Target, a DUF3846 domain-containing protein from Eubacteriales: MKVLIIEPSFEPREAEIESGLESLQSVVGGNIEAIYPYEDEVAIICNEEGKINGLPLNRSIVMNGETVDIIAGTFLVAGLTKSNFGSLSPELLKKYHDLFYPAELFQIDHHQIKSIKIPPKTKRRSHKSVDDLVR

Starting design, a 90-residue minibinder: SSQARREEIKRRYRELYEELKPYLDEEEQEFYQELGVFFSGKVLEIIEEHLARAFAKSPEAAKELLRAFMEALDQGEDYAERFRRILGLQ

Co-folded model of the target and the binder:
């Protein structure tokens, strides 16, 4: 199924993944939780224990101008079918790519959680050679 | 069912707030609300249960626990470990 995968600090990427629980768990790195903050037929699928397990803070989920959740670790956006998760349409791929395109830098100060939007990293670069590392 | 459980936990957390609110100062009230946005699902349920048990002992015990969570969050990247210790998790 076609989904968006959002890693901390990175721009959303389109991916084709296997359907089913094991595939989703592999993407998020643990047991999954699904949330449905939007009116579109989409789900946010994330690690249910990401924050308590110390995964890096990734994106805020905003509904009606208010932050309603903060996602830790890698998450994905999937489409909904009558019975399960499915592919995102091209329109929804673009919409949620644009929504989650800015990365966020989270700061905790005086027990308040704040974030600012920052330019996302693009696809992870290949490992540089030893010669490059000496420069 | 997972979404229904999340909504039930959020409802319980809001109901406990209304019982605690008369005993909380403004900073504690704000933090209580932020804690419920930051944590959700299973972890928020555990937090609510600990706060409810503390409140059953006394309002002062609930305030002390809430302030322990405030201090734990202020540990920056180490907050998860601190929360696990307070909540009795591995």

The site on the target combined a helical patch (K51, I52, N53), strand residues including E33, I35, T67 to I71, I108, Q112 and I113, and a loop bearing H110 and H111. It offered both nonpolar surface and acidic side chains. All structures and binding outcomes described here came from computational prediction, with nothing measured. Mutations always refer to the binder, and each trial was made on, and compared with, the running best.

## Trial 1: F83L

Once modelled, F83L was expected to hurt binding. Both the old and new side chains in helix 5 rested against target I52, so the contacts did not explain the decline, although the smaller leucine may have filled the space less well. The starting design remained the running best.

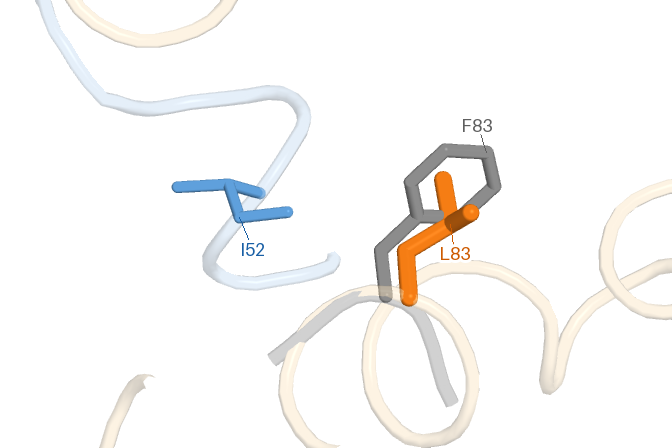
F83L beside target I52, with the old side chain in gray, the new in orange and target residues in blue. In every panel, a dashed line is a polar contact in that particular model; the text goes by what most predictions agree on, which may be fewer bonds.

## Trial 2: K10L+F38G+F39Y

K10L+F38G+F39Y was expected to hurt severely and was discarded. Binder F38, in helix 2, had lain against target K51, L57 and I113 and hydrogen-bonded to K51 through its backbone. The adjacent loop residue F39 had covered target K51 and I52, while binder K10 only grazed V68. None of the replacements kept a stable contact. Removing the F38 ring was a plausible cause, though it was not tested alone.

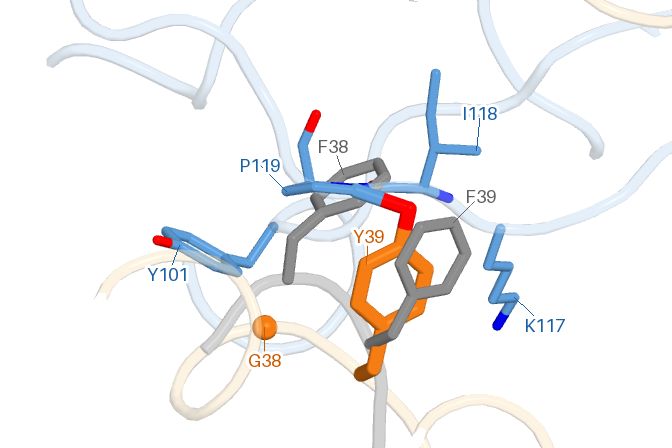
F38G+F39Y, with the old binder overlaid on the new pose, and target Y101, K117, I118 and P119.

## Trial 3: S40R

S40R was expected to help, and it became the running best. The loop serine had scarcely reached target E33 and D69, whereas arginine formed salt bridges with both. Its long, positive side chain apparently suited this acidic pair well enough to outweigh the like charge of nearby target K51 and the loss of binder R6's bridge to D69.

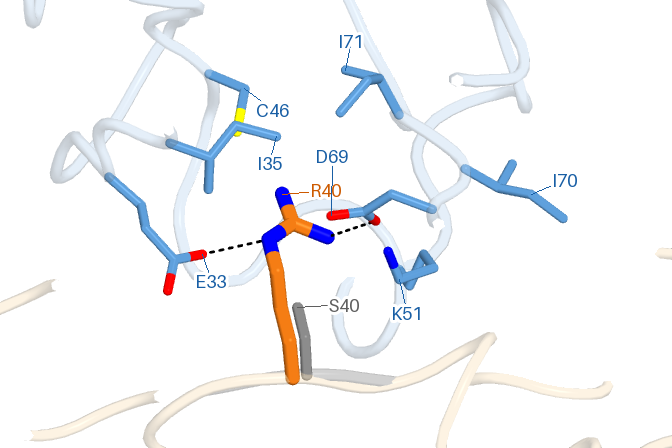
S40R with surrounding target residues, including E33, K51 and D69.

## Trial 4: Y79Q

Y79Q was expected to make little difference. In helix 5, tyrosine had leaned on target I108 and hydrogen-bonded to the K51 backbone, and glutamine did neither. Those contacts may have been dispensable, or offset by new hydrogen bonds from binder R40 and M70. Tyrosine was retained.

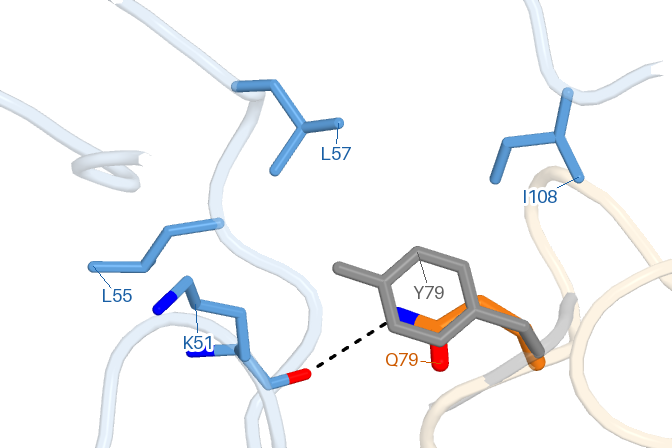
Y79Q with target K51, L55, L57 and I108.

## Trial 5: E34F+V43I+E49R

Together, E34F+V43I+E49R were expected to help, and all were carried forward. In the running best, binder E34 in helix 2 had only brushed target H111 and I113; phenylalanine settled against I113, a reasonable nonpolar match. In helix 3, isoleucine kept the valine's contact with target I52, and position 49 stayed off the interface. The gain could not be assigned to one mutation.

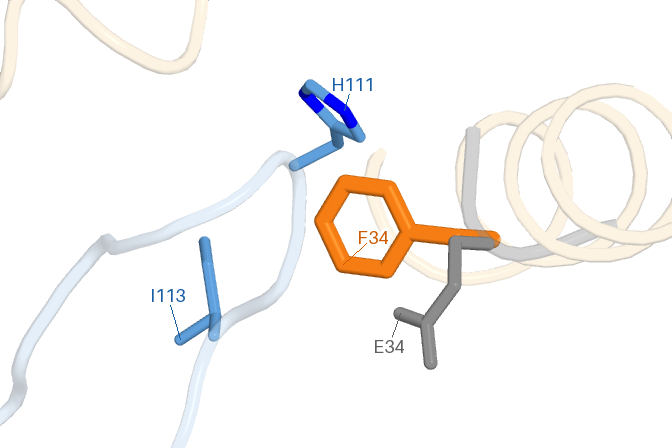
E34F with target H111 and I113.

## Trial 6: K57E

The charge reversal K57E was expected to leave binding about the same and was not kept. Neither side chain at this helix 3 position engaged the target, which probably explained the tolerance.

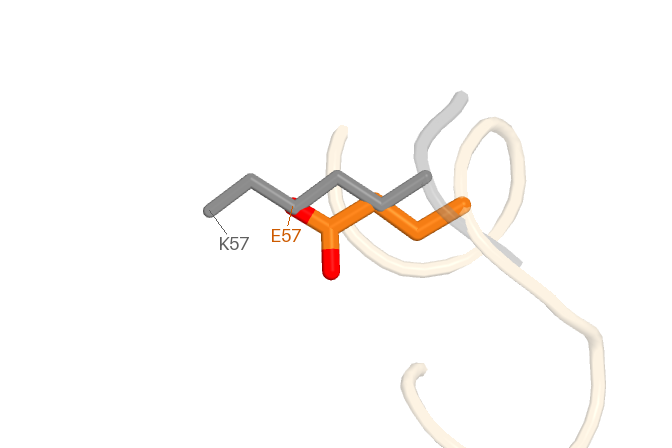
K57E, with no target residue near enough to draw.

## Trial 7: K63R

No appreciable change was expected from K63R. The mutation preserved a positive charge in helix 4, and neither residue made steady contact with the target. The running best stood.

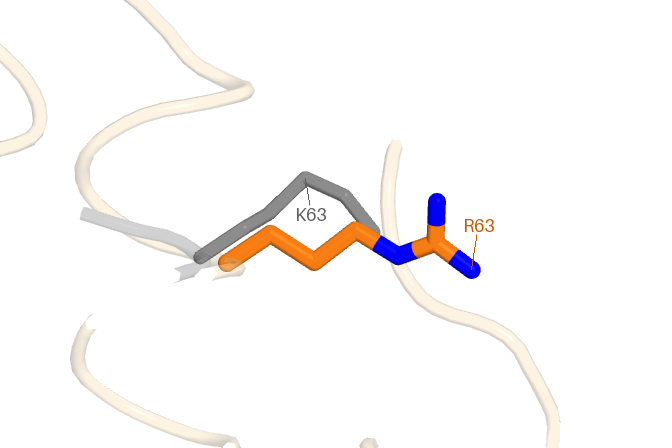
K63R, with no target residue within drawing range.

## Trial 8: E30H+F34N+L73T

E30H+F34N+L73T was expected to hurt and was set aside. Asparagine at binder position 34 gave up the contact with target I113 and merely skimmed Q112. In helix 4, threonine kept the leucine's contacts with target I108 and H111 but also lost I113. Position 30 lost only a faint contact with target Q112. Two smaller, more polar residues thus withdrew from the same isoleucine, a likely source of the decline.

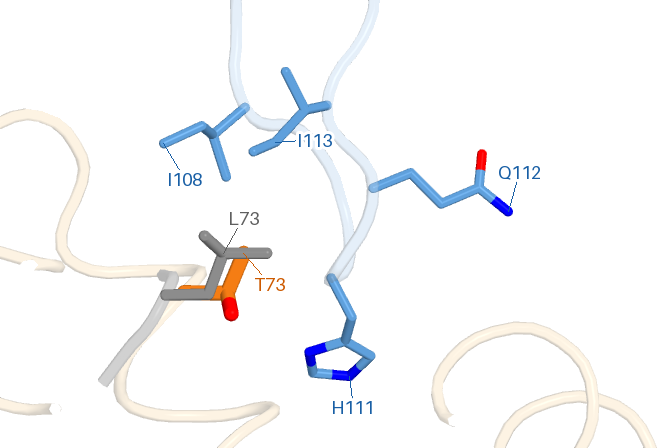
L73T with target I108, H111, Q112 and I113.

## Trial 9: E48Y+R82A

The pair E48Y+R82A was expected to hurt, so neither was adopted. These positions, in helices 3 and 5, had no steady target contact before or after. Elsewhere, binder F39 lost target I52 and binder L73 lost I113, while binder L89 gained I52. Any effect was presumably indirect, perhaps through the arrangement of the helices.

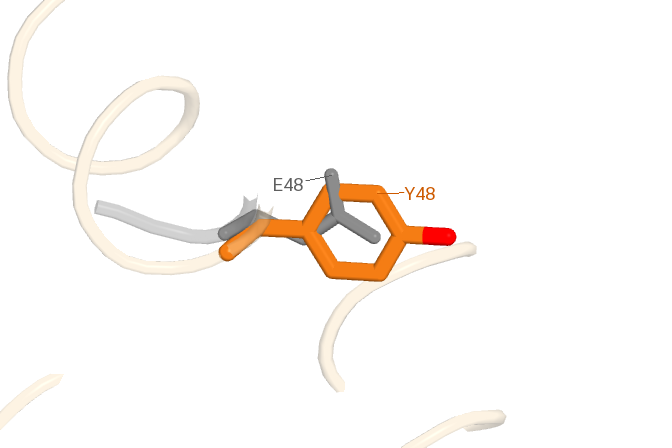
E48Y, with no target residue close enough to show.

## Trial 10: S2D+Q33L+E48Y

S2D+Q33L+E48Y was expected to be roughly neutral and was not carried forward. All three positions, in helices 1 to 3, stayed clear of the target. Since E48Y was tolerated here, R82A became the likelier cause of the previous decline, although compensation by the other mutations could not be excluded.

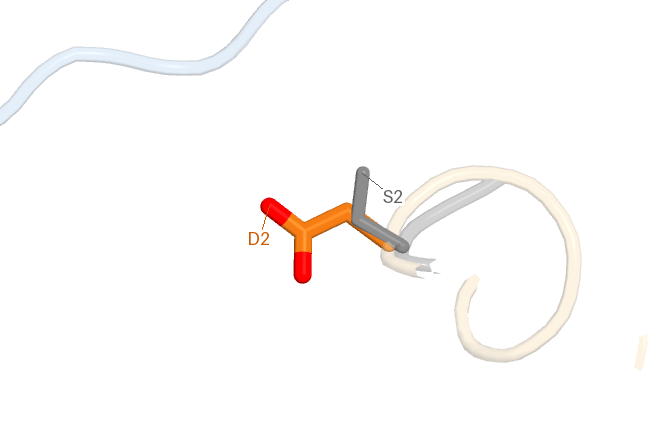
S2D, with no target residue in range to draw.

## Trial 11: R6A+I47V

R6A+I47V was expected to help and gave a new running best. Alanine in helix 1 gave up the arginine's hydrogen bond to the target A34 backbone, and position 47 in helix 3 remained out of contact. Binder V37 gained target D69, while binder F38 lost I70 and F83 lost I52. These contacts offered no clear explanation for the improvement.

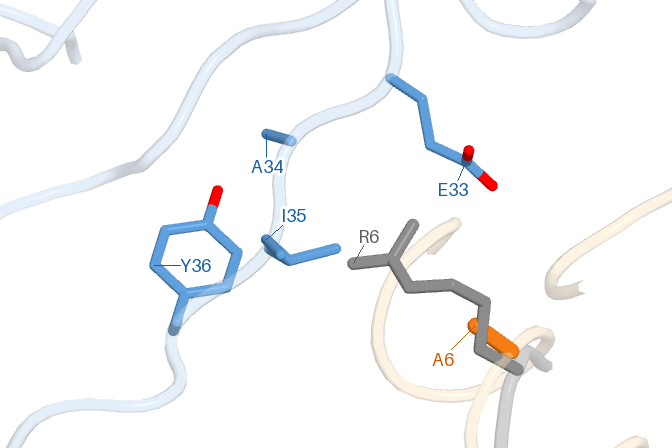
R6A with target E33, A34, I35 and Y36.

## Trial 12: F34E+R40S+E77A

F34E+R40S+E77A, which restored two starting residues, was expected to hurt and was dropped. Binder R40 had formed salt bridges with target E33 and D69 and a hydrogen bond to the I70 backbone; serine managed only a hydrogen bond to D69. Glutamate at position 34 traded nonpolar contact with target I113 for a hydrogen bond to its backbone. Loop position 77 made no contact either way. The result agreed with the benefit of arginine in trial 3, without isolating it again.

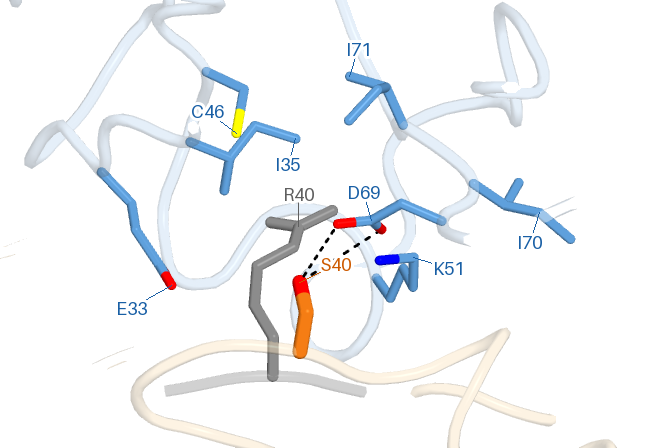
R40S among target residues including E33, K51, D69 and I70.

## Trial 13: F34W+D74H+F83V

In combination, F34W+D74H+F83V were expected to hurt and were not retained. Tryptophan preserved the contacts with target Q112 and I113 and added a hydrogen bond to the I113 backbone. In helix 4, however, binder D74 had hydrogen-bonded to both the side chain and backbone of target H111, and histidine lost the backbone bond. Valine at position 83 only grazed target I52, where phenylalanine no longer had a steady contact. Looser hold on H111, or a smaller residue at 83 as in trial 1, may have contributed.

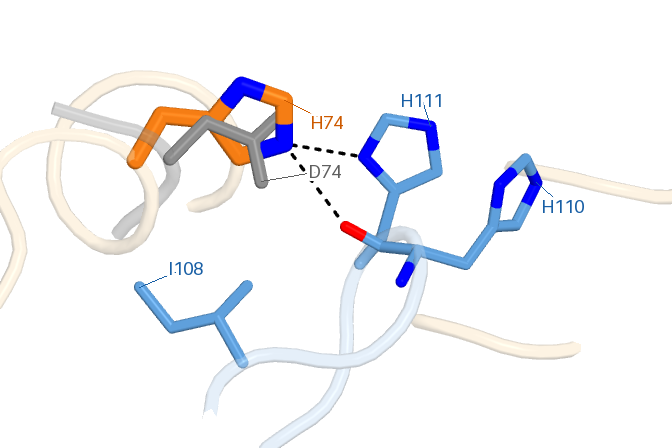
D74H with target I108, H110 and H111.

## Trial 14: E27Q+L73Y+G76A

E27Q+L73Y+G76A was expected to hurt greatly, leaving the running best unchanged. Glutamine in helix 2 lost the glutamate's hydrogen bond to target H111. Tyrosine at position 73 hydrogen-bonded to the target Q112 backbone but no longer lay against Q112 or I113, and binder F38 also lost I113. Alanine at loop position 76 made fuller contact with target I108. The bulkier residues may have displaced the binder from I113.

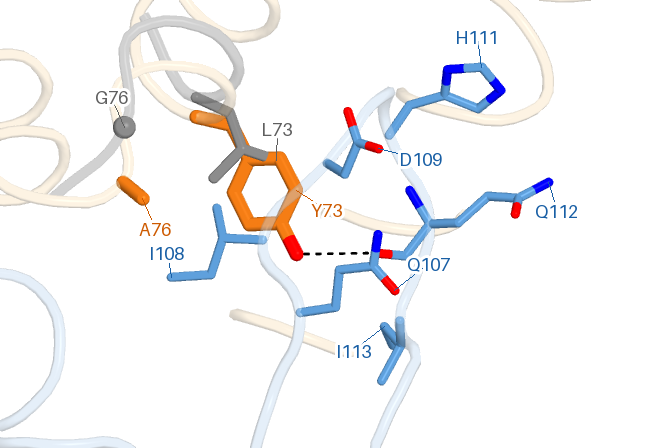
L73Y+G76A with target residues including I108, H111, Q112 and I113.

## Trial 15: M70H+L73S+G76K

M70H+L73S+G76K was expected to hurt badly and was discarded. Serine kept only a faint contact with target I108, where leucine had spanned I108, H111, Q112 and I113. Histidine at position 70 in helix 4 shifted from lying on target H111 to H110 and hydrogen-bonded to both backbones, while lysine at 76 made no steady contact. Binder E27 and D74 lost their hydrogen bonds to H111, suggesting that the fit around this loop had broken down.

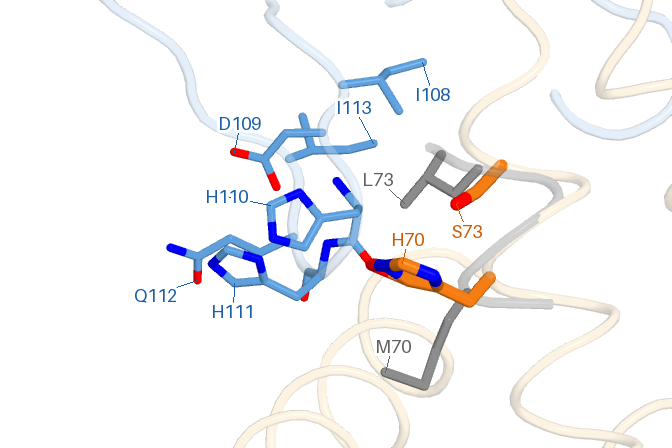
L73S+M70H with target residues including I108, H110, H111 and I113.

## Trial 16: F39N

F39N was expected to hurt and was not kept. The phenylalanine had covered target I52, whereas asparagine made only a glancing contact with K51. Since binder E27 gained a hydrogen bond to target H110, the lost nonpolar contact was the likelier cause. Tyrosine at this position had also lost I52 in trial 2, amid other mutations.

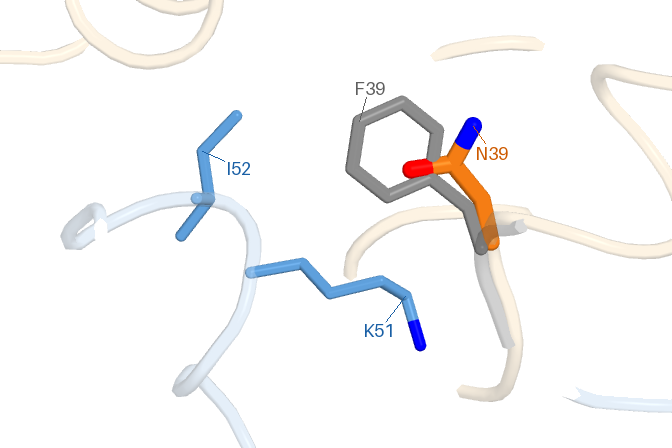
F39N with target K51 and I52.

## What the predictions favored

The best design overall, from trial 11, carried R6A+E34F+S40R+V43I+I47V+E49R. It had a confidently modelled interface and was predicted to bind far better than the start.

Final sequence: SSQARAEEIKRRYRELYEELKPYLDEEEQEFYQFLGVFFRGKILEIVERHLARAFAKSPEAAKELLRAFMEALDQGEDYAERFRRILGLQ

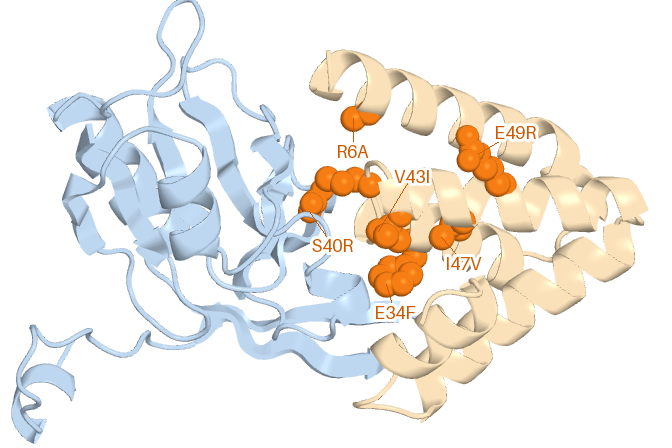
The final complex, with the target in pale blue, the binder in pale orange and the mutated side chains as orange spheres.

The predictions favored nonpolar cover for two parts of the target. Binder F39, I43 and A80 gathered on target I52, alongside R84, while binder F34, F38 and L73 met target I113. Leucine appeared well sized for position 73: every design with threonine, serine or tyrosine there lost I113 and fared worse, though each carried other mutations.

The favored polar contacts were an arginine at binder position 40, bridging target E33 and D69, and acidic residues at 27 and 74, hydrogen-bonded to target H111. Single mutations gave the firmest support to R40, F39 and F83, and showed tolerance at 57, 63 and 79. The predictions argued against shrinking F38, F39 or F83, disturbing the contacts around H111, or trading nonpolar contact with I113 for a hydrogen bond.